User: The target is bacterial osmotically inducible protein C.

Target sequence: MQPIRVTLQEGMHFLGELDGFGIHIDADESVGGKNKGPRPKGLSLISLAGCTAMDVISILRKMKVEPEEFYVDVAAVELTDQHPKVFKKILLKYYLKGTDVPRKKVEKAVELSQTRYCGVTAMLEHSAEIDYEIVIEEV

Starting nanobody, numbered sequentially along the chain: QVQLQESGGGLVEAGGSLRLSCLGSGLDFEFAVMGWFRQAPGKEREFVASITGLLGITNYADSVKGRFTISRDNAKNTVYLQMSSLKPEDTAVYYCAGIDSDFEEVWGQGTQVTVSS

This is the structural model for those sequences.
């Protein structure tokens, strides 16, 4: 694994380099930023949603389930009262759309991700309650 | 200074409806994740509902799903909680909360909702 580097650009703007990919990080204008990228905490939420989304779609494909649309929404809805302020409650919403999408298989795939395979869920659960909902829409 | 002000609480009979409002000032409202929490006497504060900023994605606690609807009007800097089919166990102080794009949290003062049997 190559080392990850986060390099100051200008003001509060940083460029993160990870495996040849660039990830911009910045702050709001009220604290000297230019909003050229998300706040660092937001990247942990992207990491969570991405990790479980990849688990779920991989498991569903093994079960011969291929949704026409699939996405995962994530939101932090509560923080701890004391510094450092960390996520206390995080909500995930798995959205699938397709023809005759089997709810039981989707529920199993999400359960396996959340309880067995998603390392980001496991790491964040040390400090946050993570709950989820599954929405299936028929074409 | 960022402030949230709830309104619309009161006394209502079981099976009735009530609409709560939360007006935000000084908050970059359209990007904030807004939510409602409640606290009954002698209990921990619990999550009720949330709505994200630009995408308007909602989430609900199981205990209120299908009965409560959260919505937002960004032009008015206001979040609403429409409560229907109210039960005595919904009796609590209801708090509005927001988390902005910098992950800074703000709470309102609360509004009392009392559901009589």
């Amino acid at each position: 694994m190559q080392p990850i580097r986060v390099t100051l650009q200008e003001g509060m703007h940083f460029l993160g380099e990870l495996d040849g990919f660039g990830i911009h990080i910045d702050a709001d204008e009220s604290v000297g930023g230019k909003n050229k990228g998300p706040r660092p905490k937001g990247l942990s939420l992207i990491s969570l949603a991405g990790c479980t989304a990849m688990d779920v779609i991989s498991i569903l494909r093994k079960m011969k389930v291929e949704p026409e649309e699939f996405y995962v929404d994530v939101a932090a809805v509560e923080l701890t009262d004391q510094h450092p302020k960390v996520f206390k409650k995080i909500l995930l919403k798995y959205y699938l759309k397709g023809t005759d999408v089997p709810r039981k298989k989707v529920e199993k795939a999400v359960e396996l991700s959340q309880t067995r395979y998603c390392g980001v869920t496991a790491m964040l659960e040390h400090s946050a309650e993570i709950d989820y909902e599954i929405v299936i829409e028929e074409v | 200074q960022v402030q949230l002000q709830e309104s619309g609480g009161g006394l209502v009979e079981a099976g009735g409806s009530l609409r709560l409002s939360c007006l935000g000032s000084g908050l970059d409202f359209e990007f904030a994740v807004m939510g409602w929490f409640r606290q009954a006497p002698g209990k921990e504060r619990e999550f009720v509902a949330s709505i994200t900023g630009l995408l308007g994605i909602t989430n609900y606690a199981d205990s209120v799903k299908g009965r409560f609807t959260i919505s937002r009007d960004n032009a008015k800097n206001t979040v609403y909680l429409q409560m229907s089919s109210l039960k005595p166990e919904d009796t609590a102080v209801y708090y509005c909360a927001g988390i902005d794009s910098d992950f800074e949290e703000v709470w309102g003062q609360g509004t009392q909702v009392t559901v009589s049997s």

Expert: Every structure and binding effect discussed here is computed rather than measured.

User: What does Ile57→Leu/Thr58→Asn/Ser101→Asp/Asp102→Phe do to the binder?

Expert: In the binder's CDR2, Ile57 rests against target Asp73 and Thr58 makes a backbone hydrogen bond to target Lys93. In CDR3, Ser101 makes a backbone hydrogen bond to target Arg39, with which Asp102 forms a salt bridge. Computed binding goes down sharply, and the starting design remains the current lead. The variant has no reliable bound structure. Losing the salt bridge may contribute, but the four replacements cannot be judged separately.

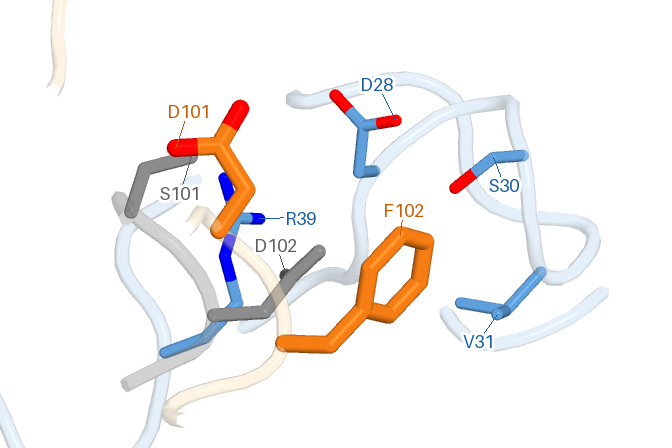
Asp102→Phe and Ser101→Asp are overlaid on the earlier pose near target Asp28 and Arg39, with old side chains gray, new ones orange and target residues blue. Each close-up shows one of several predicted models, with close polar atoms joined by dashes; a bond that most other predictions lack is treated as absent in the text.

User: What about Ser50→Val alone?

Expert: Ser50, in CDR2, lies against target Val77. The replacement is predicted to be harmful, so serine stays. The new contacts are uncertain. Valine might seem a natural partner for another valine, but this spot may need a smaller or more polar side chain.

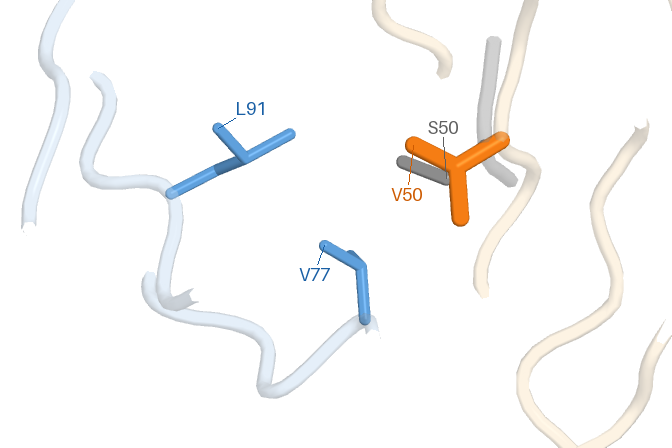
Ser50→Val is shown beside target Val77 and Leu91.

User: How does Ile99→Tyr fare?

Expert: Ile99 of CDR3 sits against target Val77, Glu78 and Leu79. With tyrosine, the modelled interaction gets much weaker, and no dependable binding arrangement emerges. A long, rigid aromatic side chain plausibly fits poorly where the compact isoleucine meets the end of this target strand.

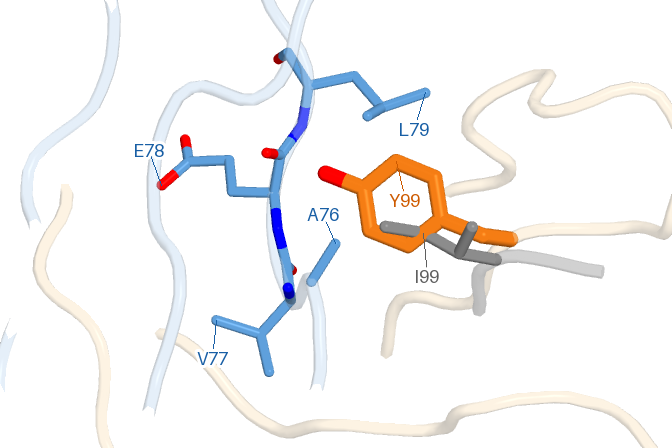
Ile99→Tyr is overlaid on the earlier pose beside target Val77, Glu78 and Leu79.

User: And Ser50→Arg/Thr58→Gln/Asn59→Lys/Asp102→Trp?

Expert: The original residues meet target Val77, Lys93, Leu91 and Arg39, respectively. This variant is predicted to be strongly deleterious and cannot be placed reliably. It puts long, charged side chains where smaller ones face hydrophobic target residues, and it removes a salt bridge. Either change could be costly.

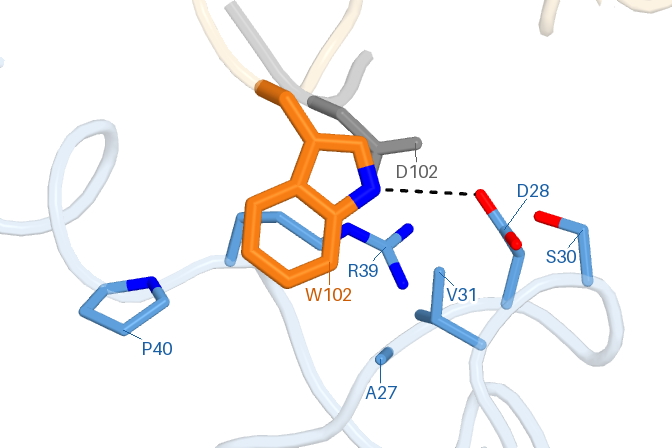
Asp102→Trp is shown near target Asp28, Val31 and Arg39.

User: What happens with Asn59→Val?

Expert: The binder's Asn59 leans on target Leu91. Computed binding goes down steeply, leaving no trustworthy complex to inspect. The original contact does not explain this, since valine would ordinarily suit a leucine neighbor. Asparagine's shape or polarity may matter to CDR2 itself.

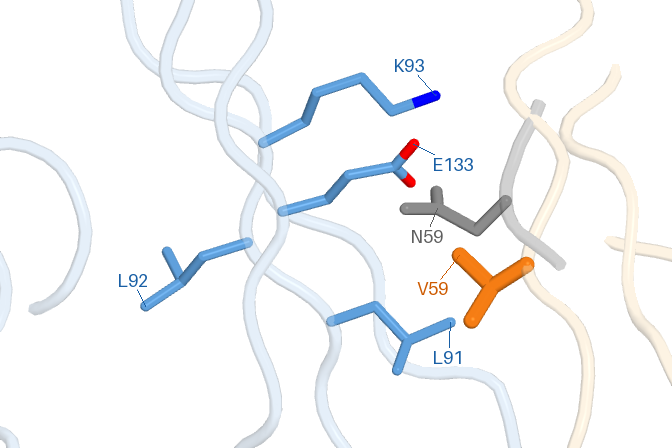
Asn59→Val is shown with target Leu91, Lys93 and Glu133.

User: What does Thr52→Val do?

Expert: Thr52, in CDR2, only grazes target Ala75. Replacing it is predicted to be very harmful, and the binding geometry becomes uncertain. So faint a contact offers little explanation. Valine is nearly the same shape as threonine, which suggests that the hydroxyl matters, perhaps in supporting the loop.

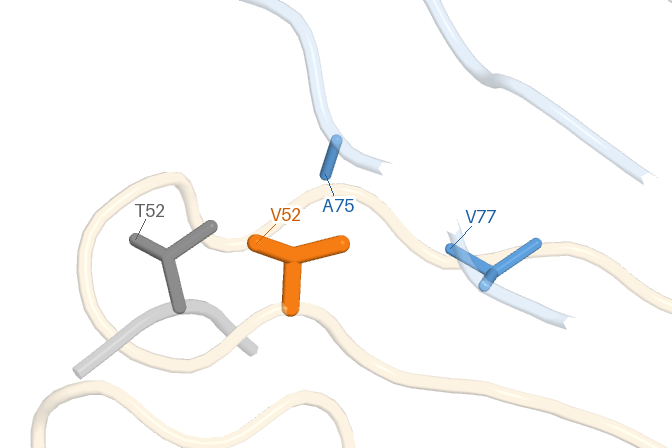
Thr52→Val is shown beside target Ala75 and Val77.

User: How about Ile57→His/Thr58→Trp/Asp102→Tyr/Phe103→Met?

Expert: The first three positions contact target Asp73, Lys93 and Arg39, while Phe103 of CDR3 nestles among target Arg39, Lys41, Gly42, Leu45 and Phe87. The modelled interaction gets far weaker, with no clear placement for the variant. Flexible methionine may fill that site less well than a flat ring, although the lost salt bridge and bulkier CDR2 are also candidates.

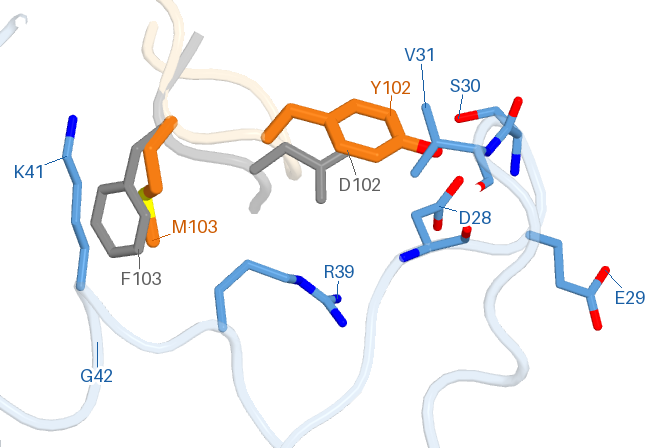
Phe103→Met and Asp102→Tyr are overlaid on the earlier pose near target Asp28, Arg39 and Lys41.

User: What is the effect of Ile99→Leu?

Expert: This is again the isoleucine lying along target Val77, Glu78 and Leu79. Leucine is predicted to be highly deleterious, and its contacts cannot be established. It has the same size and similar hydrophobicity but branches farther from the backbone. Together with the tyrosine result, that suggests this position depends on isoleucine's particular shape.

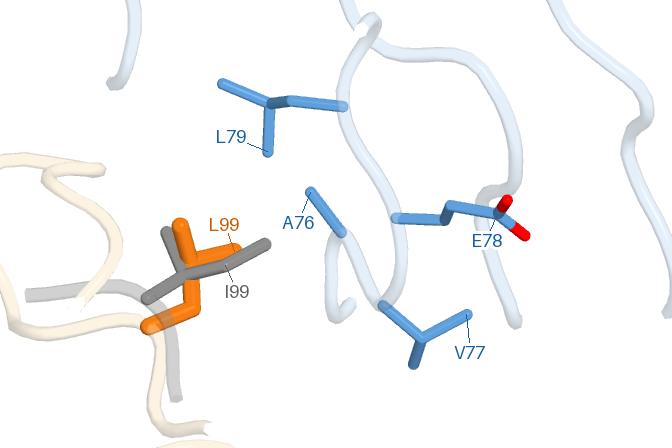
Ile99→Leu is shown against target Val77, Glu78 and Leu79.

User: And Ser101→Asp/Asp102→Leu/Phe103→Leu/Glu105→Ile?

Expert: All four are in CDR3. Ser101, Asp102 and Phe103 surround target Arg39, while Glu105 touches target Leu79, hydrogen bonds to its backbone and lies near the like-charged target Asp81. Computed binding goes down by a wide margin, without a convincing complex. Giving up a salt bridge, an aromatic ring and a hydrogen-bonding side chain together is probably too much.

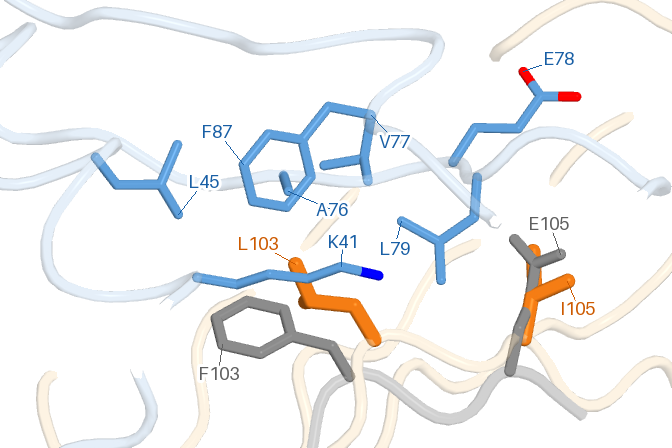
Phe103→Leu and Glu105→Ile are overlaid on the earlier pose near target Leu45, Leu79 and Phe87.

User: What comes of Val33→Leu/Thr52→Arg/Thr58→Ser/Phe103→Leu?

Expert: Val33 of CDR1 brushes target Ala76 and Val77, and Thr52 brushes target Ala75. Thr58 bonds to target Lys93, and Phe103 fills the site by target Leu45 and Phe87. The combination is predicted to be severely harmful, and its contacts are unresolved. Position 52 is already known to be sensitive in these predictions, so arginine there is one suspect, alongside the missing ring.

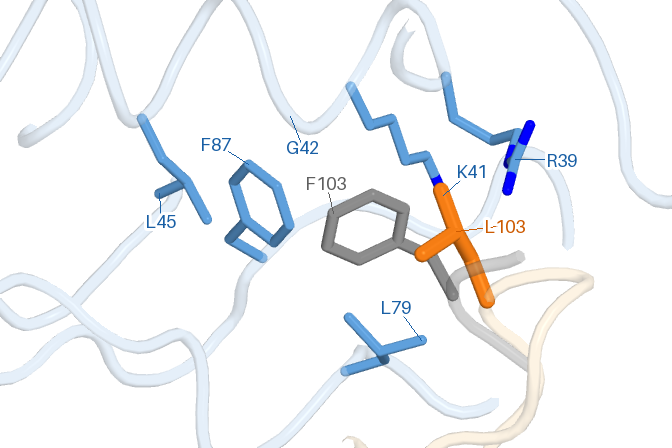
Phe103→Leu is overlaid on the earlier pose among target Arg39, Lys41, Leu45 and Phe87.

User: What about Ser101→Lys?

Expert: The binder's Ser101 makes a backbone hydrogen bond to target Arg39. Computed binding goes up, and this variant becomes the current lead. Lys101 forms a salt bridge with target Asp28, although it sits near the positive target Arg39 and the earlier hydrogen bond is no longer seen. In the starting design, target Asp28 faces two acidic binder residues, Asp102 and the binder's own Asp28, so lysine plausibly eases an unfavorable cluster of negative charge.

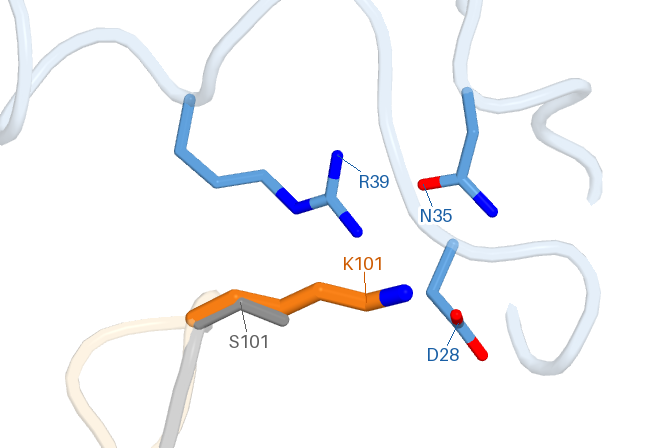
Ser101→Lys is shown with target Asp28, Asn35 and Arg39.

User: On that lead, what does Val33→Ala/Ile99→Pro/Phe103→Asn/Glu105→Arg do?

Expert: Val33, Ile99 and Glu105 line the target stretch from Ala76 to Leu79, and Phe103 occupies the site by target Phe87. The modelled interaction gets much weaker, and no settled pose appears. Proline may distort CDR3, while the small, polar asparagine is unlikely to reproduce the ring's packing.

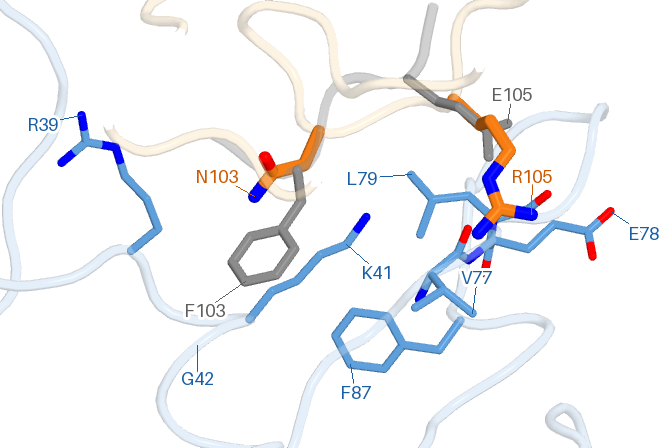
Phe103→Asn and Glu105→Arg are overlaid on the earlier pose near target Lys41, Leu79 and Phe87.

User: How does Val33→Ile/Ile57→Val/Ile99→Phe/Phe103→Val compare?

Expert: Val33 lightly touches target Ala76 and Val77, Ile57 meets target Asp73, Ile99 lies along target Val77 to Leu79, and Phe103 reaches target Leu45 and Phe87. Against the current lead, the variant is predicted to be strongly deleterious. Its bound structure is uncertain. All four positions remain hydrophobic, so shape is the likelier problem, consistent with the single replacements at position 99.

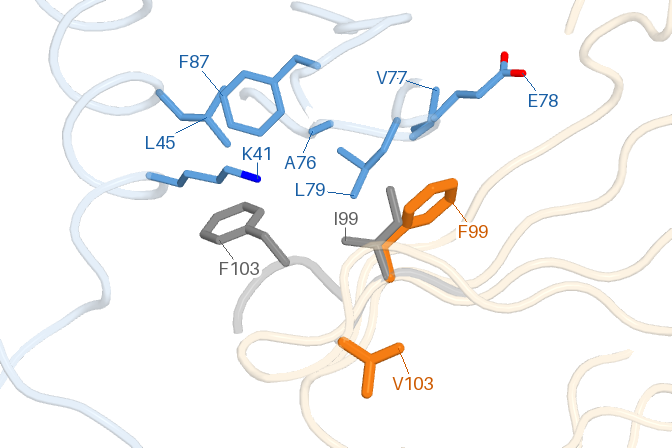
Phe103→Val and Ile99→Phe are overlaid on the earlier pose beside target Leu45, Val77 and Phe87.

User: And Thr58→Asp/Asn59→Gly/Ile99→Leu/Phe103→Leu?

Expert: The CDR2 pair contacts target Lys93 and Leu91, and the CDR3 pair covers the patches around target Val77 and Phe87. Computed binding goes down heavily, with no credible arrangement of the two proteins. Ile99→Leu is predicted to be very harmful alone in the starting design and may be enough here, though the others could add to it.

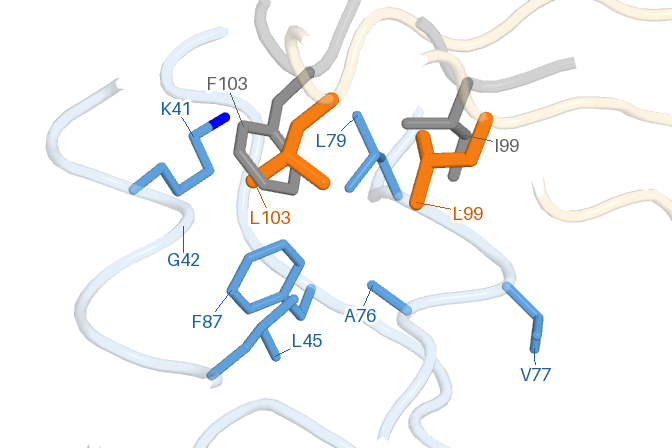
Phe103→Leu and Ile99→Leu are shown with target Leu45, Val77, Leu79 and Phe87.

User: What happens with Glu30→Lys/Lys101→Ser/Asp102→Gly/Glu104→Asp?

Expert: Glu30 in CDR1 and Glu104 in CDR3 have no consistent target partner, whereas Lys101 and Asp102 pair with target Asp28 and Arg39. This set is predicted to be very harmful. Its new contacts cannot be trusted, but neither serine nor glycine can keep those salt bridges, and glycine may also loosen the loop.

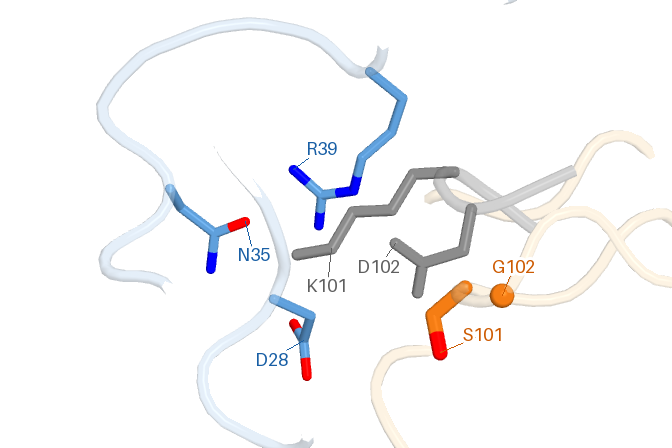
Lys101→Ser and Asp102→Gly are overlaid on the earlier pose near target Asp28 and Arg39.

User: What about Val33→Tyr/Ser50→Val/Asp102→Asn/Phe103→Tyr?

Expert: Val33 and Ser50 lie by target Val77, Asp102 pairs with target Arg39, and Phe103 sits in the neighboring site. The modelled interaction gets far weaker, and the binder's position is unclear. The variant includes the previously unfavorable Ser50→Val, removes the charge at 102 and adds bulk at 33, so it says little about any one replacement.

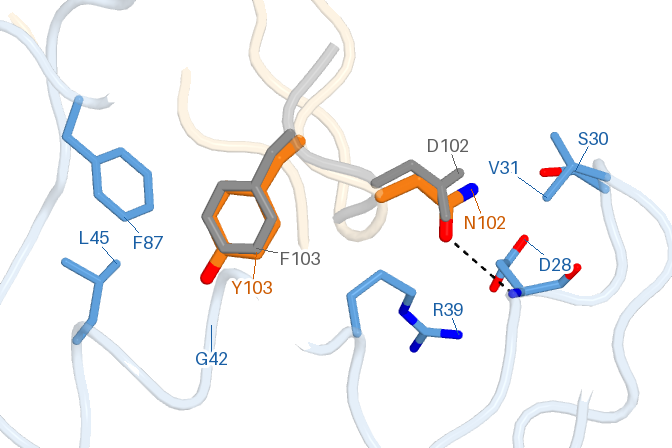
Phe103→Tyr and Asp102→Asn are shown with target Asp28, Arg39, Leu45 and Phe87.

User: How does Val33→Ala/Lys101→Leu/Asp102→Ser/Glu105→Arg fare?

Expert: Val33 skims target Ala76 and Val77, Lys101 and Asp102 bridge to target Asp28 and Arg39, and Glu105 bonds to the backbone of target Leu79. Computed binding goes down greatly, and no reliable complex forms in the prediction. Losing both salt bridges is a plausible cause, and arginine may not preserve the bond to the target backbone.

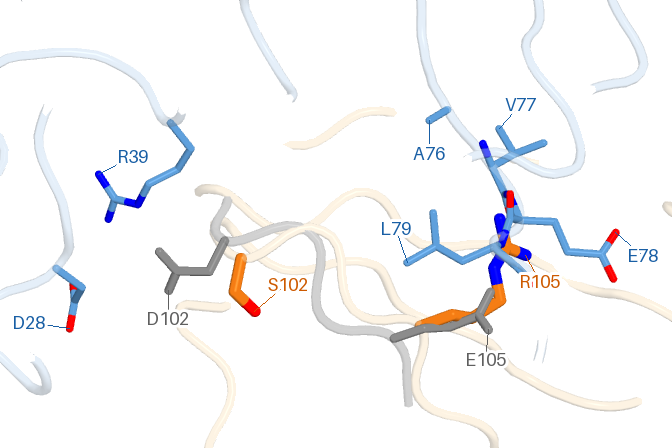
Glu105→Arg and Asp102→Ser are overlaid on the earlier pose near target Asp28, Arg39 and Leu79.

User: And Ile57→Thr/Lys101→Gln/Phe103→Tyr/Glu105→Gln?

Expert: Ile57 rests on target Asp73, Lys101 pairs with target Asp28, Phe103 fills the site by target Phe87, and Glu105 holds target Leu79 close to target Asp81. The variant is predicted to be beneficial and becomes the current lead.

Thr57 now hydrogen bonds to target Asp73 and touches both it and target Lys93. Gln101 gives up the salt bridge and only grazes target Arg39, but no longer sets a positive charge beside it. Tyr103 keeps the same neighbors as phenylalanine. Gln105 retains the packing and hydrogen bond with target Leu79 without a negative charge near target Asp81, while Ile99 loses its contact with that leucine. The added hydrogen bond and reduced repulsion may explain the gain, but no single replacement can be credited.

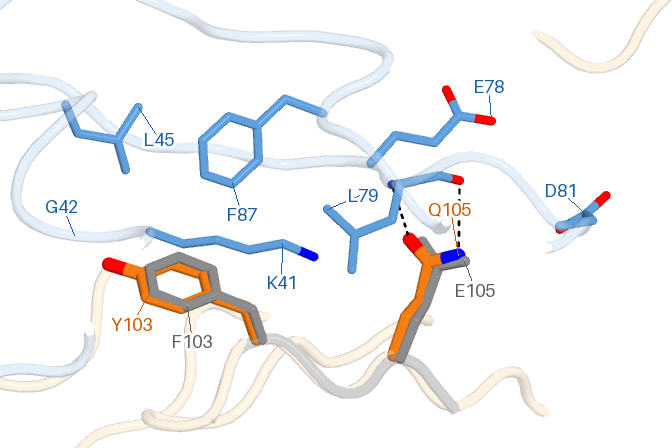
Phe103→Tyr and Glu105→Gln are shown with target Leu45, Leu79, Asp81 and Phe87.

User: Which design is best overall?

Expert: It is this lead, which differs from the start by Ile57→Thr/Ser101→Gln/Phe103→Tyr/Glu105→Gln. Its modelled interaction is much stronger than the starting design's, with moderate confidence in the predicted interface.

Its sequence is: QVQLQESGGGLVEAGGSLRLSCLGSGLDFEFAVMGWFRQAPGKEREFVASITGLLGTTNYADSVKGRFTISRDNAKNTVYLQMSSLKPEDTAVYYCAGIDQDYEQVWGQGTQVTVSS

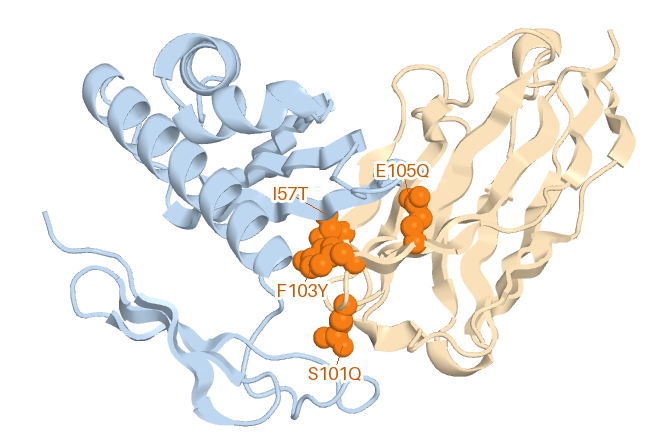
The final complex shows the target in pale blue and the binder in pale orange, with side chains that differ from the start as orange spheres.

User: What does this target want from a binder?

Expert: The predictions favor a close fit along the target strands bearing Val77, Glu78 and Leu91. The binder supplies this through framework Phe37 and Phe47, a small Ser50, a polar Asn59 and the branched Ile99. Around them, the binder's Thr57 hydrogen bonds to target Asp73, and Thr58 makes a backbone hydrogen bond to target Lys93. Framework Arg45 pairs with target Glu78 and Asp81, and Lys65 with target Glu133, though no variant tests the framework.

In CDR3, the predictions favor an acid at 102 for target Arg39, an aromatic ring at 103 for the site by target Leu45 and Phe87, and neutral, polar side chains at 101 and 105, with lysine also useful at 101. Apart from that lysine, these preferences are inferred from combined replacements.

They argue against valine at binder positions 50, 52 or 59, against replacing Ile99 even with leucine, and, less directly, against removing the charge at 102 or the ring at 103. Adding hydrophobicity or bulk is a poor substitute here for preserving shape and matching the target's polar groups.